A nanobody against a thioredoxin-dependent peroxiredoxin

Our target is a eukaryotic thioredoxin-dependent peroxiredoxin, from a family of enzymes that reduce peroxides. The site is a patch of loops and short strands, where prolines and aliphatic side chains lie among polar residues.

Here is the target sequence: MVDPDEKDSSGNPVPSRALHIVGPDKKIKLSFLYPASTGRNMDEVLRALQSLQKASMFKIATPANWKPRDPVVISPSVTDEQAKEMFPAGYQTVDLPSNKKYLRLTNV

And here is the starting nanobody: QLQLVESGGGLVQAGGSMRLSCAASGTIDDYMVGWHRQAPGKQRELVALILFDFPYYDDSVKGRFTISRDNTKNTVYLQMNSLKVEDTAVYYCAAVYIDIYGRGYWGQGTQVTVSS

The two are predicted to dock like this:
């Protein structure tokens, strides 16, 4: 692992810190690359892990700056019939301009 | 306020291809963006959406149209292949902010005409 922004006196990249989140299928799902001068933020790693786990369990995505208690967005590929089954506690619907599809938000 | 400007429309022969662009005045990273169309005398209908990197297509265009986004250019594209006369419409870009309020914006539209 090398930090692309750091070089030794000969112009060679110096080692960097990486953290990889690996899924149950043994594939990398997310990678963090830190410069050598930057320690990991384990709260952010755990937040990202929770997002990945929720997305793997539900057909959802987490918005920008999402925290674990915040709502998530239900994938537009999920029909309203499927959404009622998958999210029985309900979800908030925000109408799209054409009223044919909705932005749907729920807590999971 | 987000402004959306569509381009790339025009006249094309049936079976042909065309790419529409929707340029946004600001970052679209946190928007669900979509293409809608309105044929003469018809209601505006959804064609395709993209939520982050996850596309959705209406059945009438699935396999023929591809939606994509380039966040570095704040632009969303609709690649339309195997065009049919029935695809003739004004195509509108729409963007909805991804939060509980869902603020939305429309472009002005671009005409697509498919001749036989």

At the outset, the binder's CDR2 lies against target Ala61, Thr62, Val73 and Pro76, while CDR3 reaches target Pro63, Gln92 and Leu96. CDR1 and the framework also take part. We compare each design with the current lead, the best so far, beginning with this sequence. Every structure is computed, and every verdict on binding is a prediction from a modelled interface, not a measurement.

Design 1. We begin in CDR3 with Tyr101→Lys, and the ranking is essentially unchanged. Both side chains only graze target Val94, which may be why trading a ring for a charge matters so little. Binder Phe52 loses target Thr62, and binder Ile100 loses its backbone hydrogen bond to target Gln92, at no evident cost. We keep the starting sequence.

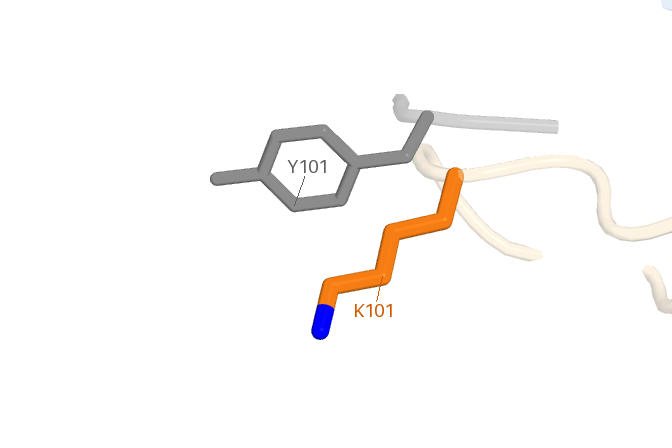
Tyr101→Lys, with the old side chain gray and the new one orange; target residues are blue in close-ups, but none is near enough to draw here. Dashes in these pictures mark polar contacts in a single prediction; the discussion ignores those that don't recur across predictions.

Design 2. Next door, Ile100→Lys leaves predicted affinity about the same. The hydrogen bond to target Gln92 persists, and since it comes from the binder's backbone, either residue can supply it. The current lead stays.

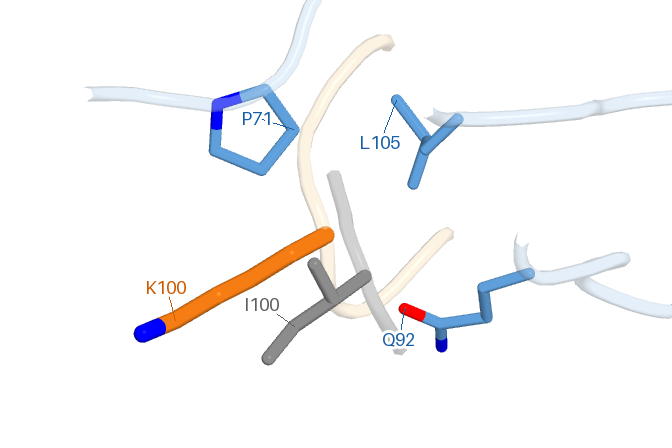
Ile100→Lys beside target Pro71, Gln92 and Leu105.

Design 3. At the same position, Ile100→Tyr ranks level with the current lead. In place of the bond to target Gln92, the tyrosine rests against target Pro63, Pro71 and Leu105 and hydrogen-bonds to the Pro71 backbone. Binder Ile98 also gains a backbone hydrogen bond with target Ala64. However, binder Phe52 loses target Thr62 and binder Trp106 loses target Pro97, so gains and losses may cancel. The tyrosine is not retained.

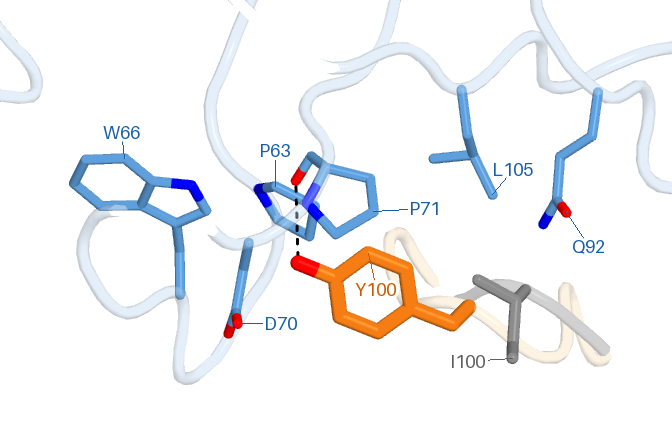
Ile100→Tyr among target Pro63, Trp66, Asp70, Pro71, Gln92 and Leu105.

Design 4. In CDR2, Leu49→Ile makes no appreciable difference in silico. Leucine lies against target Lys101, whereas isoleucine meets target Pro76 and Tyr102, and binder Phe52 again loses target Thr62. These isomers share their size and nonpolar character, which probably lets one stand in for the other. We stay with leucine.

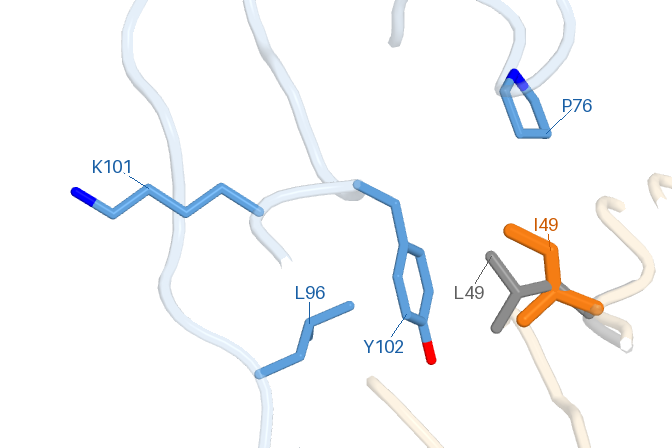
Leu49→Ile with target Pro76, Leu96, Lys101 and Tyr102.

Design 5. Back in CDR3, Gly104→Glu is predicted to boost binding. Glycine has no steady contact, but glutamate lies against target Pro97 and hydrogen-bonds to both the backbone and the side chain of target Ser98. A carboxylate is a good acceptor for amide and hydroxyl donors, so it plausibly anchors this loop. Meanwhile, binder His36 gains packing and a hydrogen bond with target Tyr102, and binder Met32 reaches target Pro76. Binder Ile100 gives up its bond to target Gln92, and binder Trp106 leaves target Pro97. This becomes the current lead.

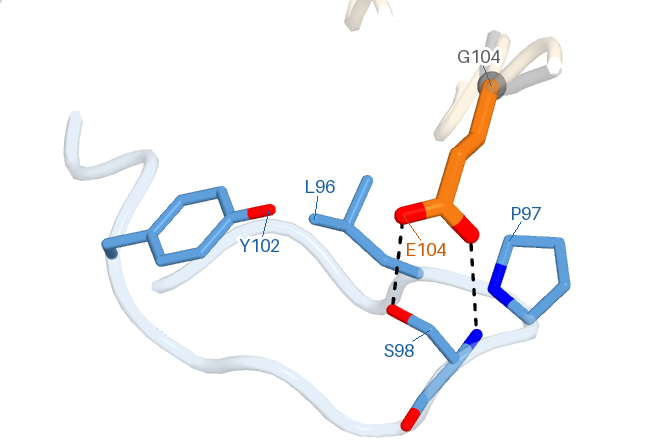
Gly104→Glu alongside target Leu96, Pro97, Ser98 and Tyr102.

Design 6. With Phe54→Leu in CDR2, the modelled interface improves. Phenylalanine has no consistent partner, while leucine brushes target Ile60, Ala61, Ser75 and Pro76. Elsewhere, binder Met32 loses target Pro76 and binder Ile98 loses target Val73. The smaller side chain may fit this edge more easily, though such faint contacts do not really explain the gain. We carry Leu54 forward with Glu104.

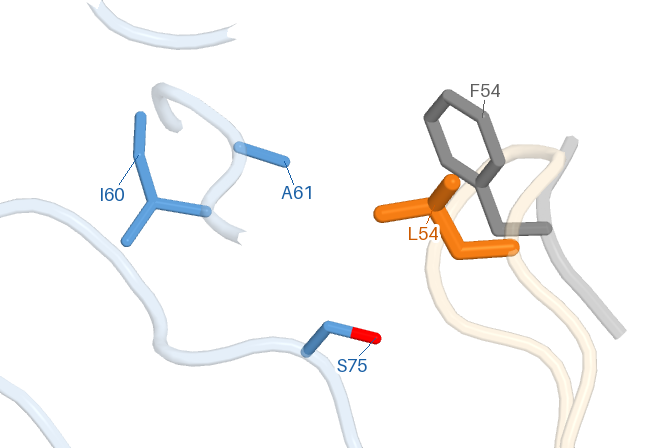
Phe54→Leu near target Ile60, Ala61 and Ser75.

Design 7. Leu49→Lys, also in CDR2, ranks far worse. In the current lead, this leucine sits against target Pro76 and Tyr102, and lysine keeps only the proline. New contacts from binder Leu54 to target Pro76 and from binder Glu104 to target Leu96 do not compensate. A likely reason is the cost of drawing a charged group out of water and toward those rings. Leucine remains.

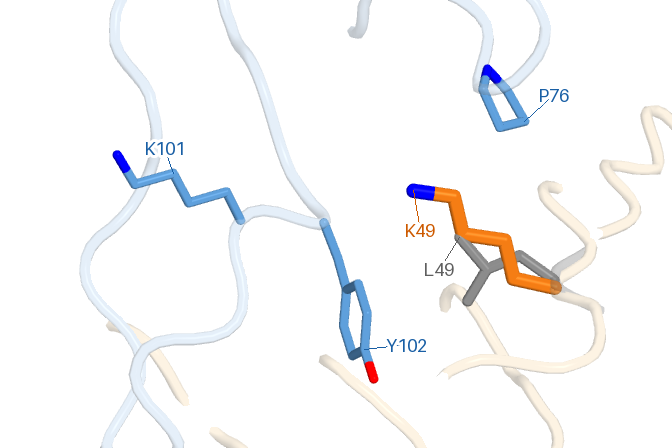
Leu49→Lys with target Pro76, Lys101 and Tyr102.

Design 8. Now Leu51→Ser in CDR2 comes together with Gly102→Lys in CDR3, and predicted affinity is much lower. The complex cannot be modelled reliably, so we have only the old contacts. Binder Leu51 covers target Val73 and Pro76, and binder Gly102 skims the target from Val94 to Pro97. Serine could forfeit nonpolar packing, or lysine could crowd that stretch, but we cannot separate the effects. Neither is kept.

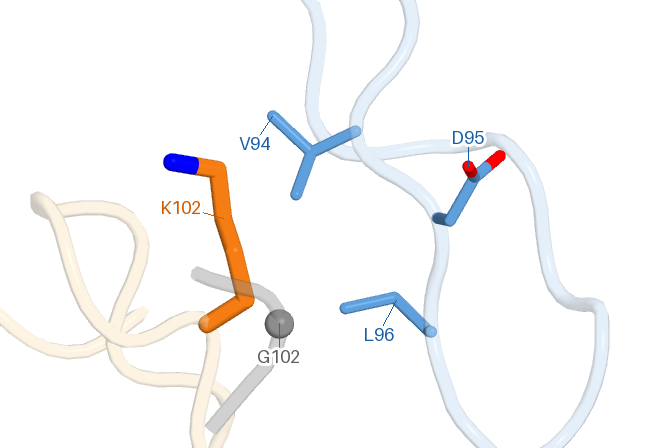
Gly102→Lys, laid onto the earlier design's pose, with target Val94, Asp95 and Leu96.

Design 9. On its own, Leu51→Asp is predicted to diminish binding sharply. Aspartate still meets target Pro76 but no longer reaches target Val73, suggesting that a short, charged side chain suits this nonpolar patch poorly. Binder His36 also loses its hydrogen bond to target Tyr102, and binder Val96 shifts from target Leu103 to Tyr102. Contacts from binder Asp30 to target Ala64 and binder Met32 to target Pro76 return without rescuing the design. We keep Leu51.

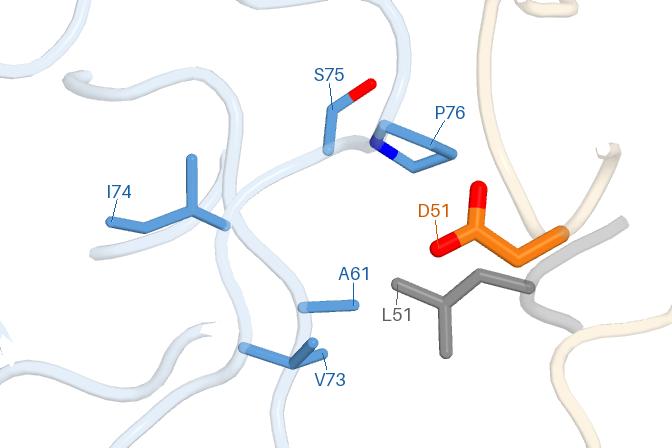
Leu51→Asp facing target Ala61, Val73, Ile74, Ser75 and Pro76.

Design 10. Pairing Tyr56→Asp in CDR2 with Ile100→Pro in CDR3 leaves the ranking about where it is. Aspartate preserves the tyrosine's contact with target Pro76 and adds target Ser77. Proline settles against target Leu105, where isoleucine only grazes target Gln92, Val94 and Leu105. Neither original side chain seems essential, at least in this combination, and the current lead stands.

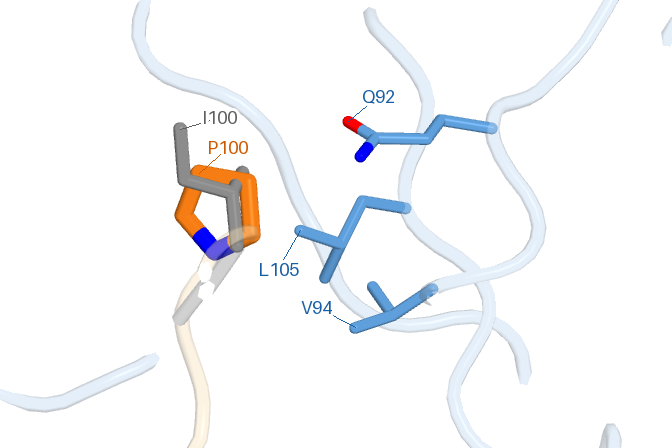
Ile100→Pro beside target Gln92, Val94 and Leu105.

Design 11. Leu54→Glu in CDR2 and Tyr101→Asp in CDR3 together perform on a par with the current lead in silico. Glutamate exchanges leucine's light contacts for a hydrogen bond to target Ser75, while aspartate loses the tyrosine's glancing contact with target Val94. Both positions are probably exposed enough for a charge to stay hydrated. Neither substitution goes forward.

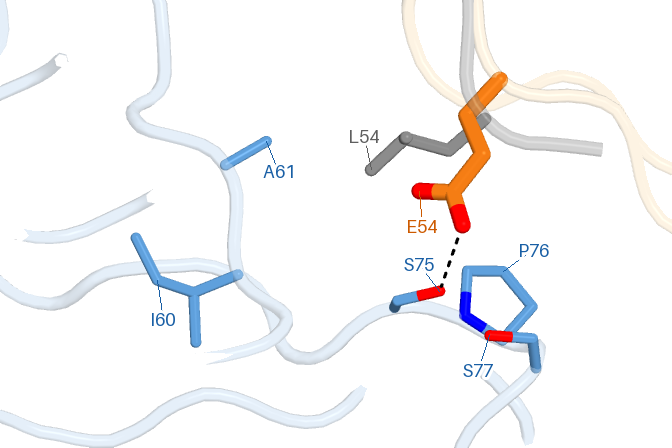
Leu54→Glu near target Ile60, Ala61, Ser75, Pro76 and Ser77.

Design 12. With Leu49→His in CDR2, the modelled interface deteriorates markedly. Histidine touches target Pro76 and Tyr102 just as leucine does, so the contacts alone do not explain this. Perhaps a flat, polar ring matches that surface less well than a branched hydrocarbon. The current lead is unchanged.

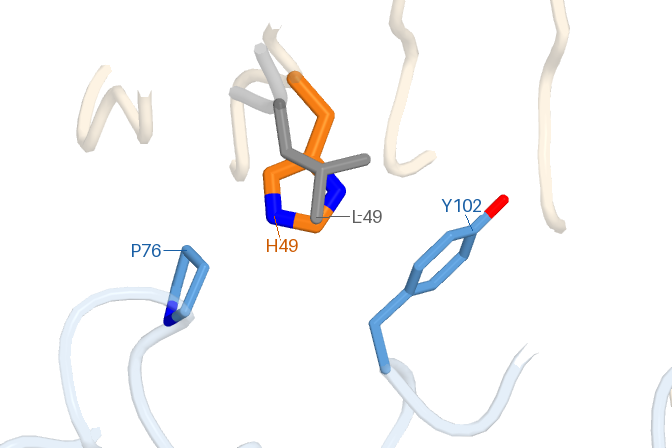
Leu49→His with target Pro76 and Tyr102.

Design 13. At the same position, Leu49→Trp underperforms in silico by a wide margin. Tryptophan holds target Tyr102 but loses target Pro76. Since isoleucine is tolerated while lysine, histidine and tryptophan are not, we can infer that size and shape matter here as well as hydrophobicity. Leucine stays.

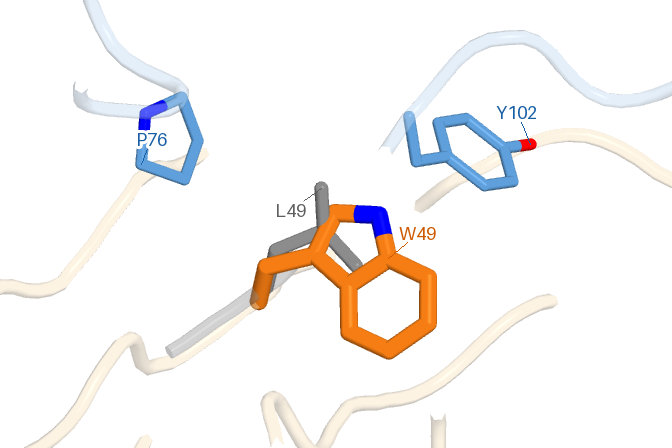
Leu49→Trp with target Pro76 and Tyr102.

Design 14. Combine Phe52→Tyr in CDR2 with Ile100→Lys in CDR3, and predicted affinity is higher. Phenylalanine contacts target Ala61, Thr62 and Pro63, whereas tyrosine keeps only Ala61. Lysine, like isoleucine, skims target Gln92, Val94 and Leu105, and binder Val96 and Ile98 both lose target Leu103. These contacts do not account for the gain. The lysine alone is neutral in design 2, which hints at the tyrosine, but that background differs, so the credit stays with the pair. Both enter the current lead.

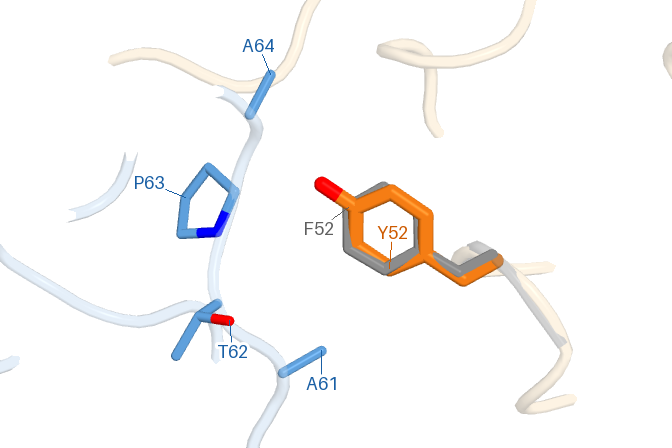
Phe52→Tyr alongside target Ala61, Thr62, Pro63 and Ala64.

Design 15. Met32→Lys in CDR1 with Lys100→Trp in CDR3 ranks far worse. No dependable binding geometry emerges. In the current lead, binder Met32 rests on target Tyr102 and Leu103, while binder Lys100 makes only light contact. A charge in the methionine's nonpolar setting is a reasonable suspect, but neither substitution is tested alone, and the tryptophan's bulk could contribute. Both are set aside.

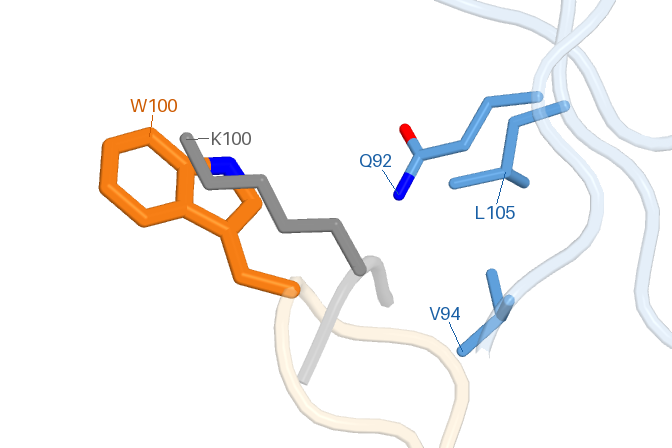
Binder Lys100→Trp, laid onto the earlier design's pose, with target Gln92, Val94 and Leu105.

Design 16. Leu49→Lys in CDR2 and Lys100→Pro in CDR3 are together predicted to diminish binding greatly. The pose is too uncertain to give new contacts. Lysine at binder position 49 causes a large drop by itself in design 7, while proline at binder position 100 is tolerated within design 10. Disturbing the leucine's packing against target Pro76 and Tyr102 is therefore the likelier cause. Neither is adopted.

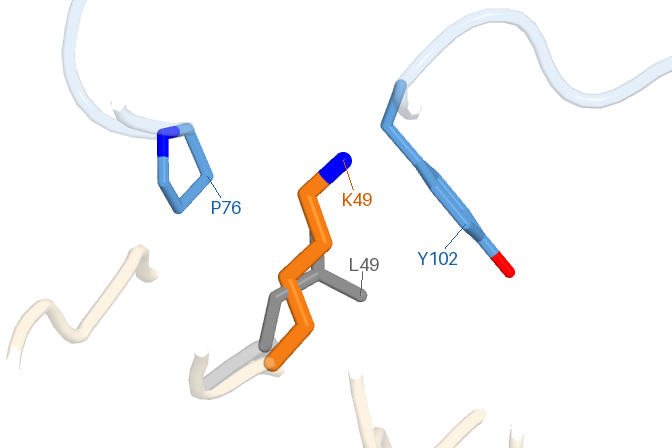
Leu49→Lys, laid onto the earlier design's pose, with target Pro76 and Tyr102.

The best overall is design 14, carrying Phe52→Tyr, Phe54→Leu, Ile100→Lys and Gly104→Glu. It ranks far better than the start, and its interface is predicted with moderate confidence.

Here is its sequence: QLQLVESGGGLVQAGGSMRLSCAASGTIDDYMVGWHRQAPGKQRELVALILYDLPYYDDSVKGRFTISRDNTKNTVYLQMNSLKVEDTAVYYCAAVYIDKYGREYWGQGTQVTVSS

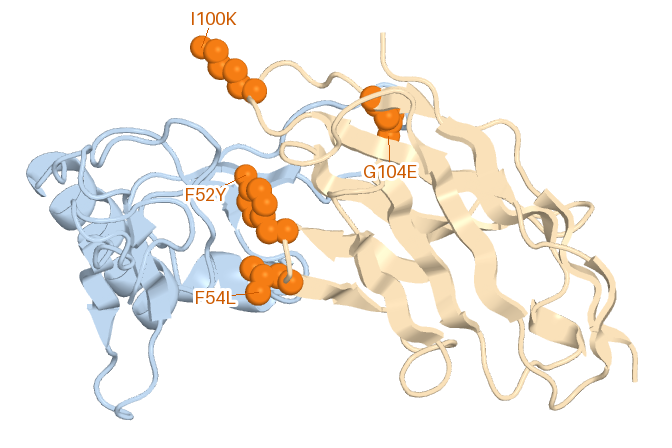
The whole final complex, with the target pale blue, the binder pale orange and the side chains that differ from the start as orange spheres.

So what does this target want? The predictions favor a nonpolar center, with binder Leu49 against target Pro76 and Tyr102, binder Leu51 against target Val73 and Pro76, and probably binder Met32 against target Tyr102 and Leu103. Binder Val96 and Ile98, never varied, extend that surface to target Leu96 and Pro63. Beside the center, the predictions favor glutamate at binder position 104, hydrogen-bonded to target Ser98, with the framework's His36 bonding to target Tyr102.

Around the binder's rim, they prefer leucine to phenylalanine at 54, and favor Tyr52 paired with Lys100. Binder positions 54, 56, 100 and 101 can accept a charge in the combinations tried. What the predictions tell us to avoid is lysine or an aromatic ring at binder position 49, a short acidic side chain at 51 and, less certainly because they come only in pairs, Ser51 with Lys102 and Lys32 with Trp100.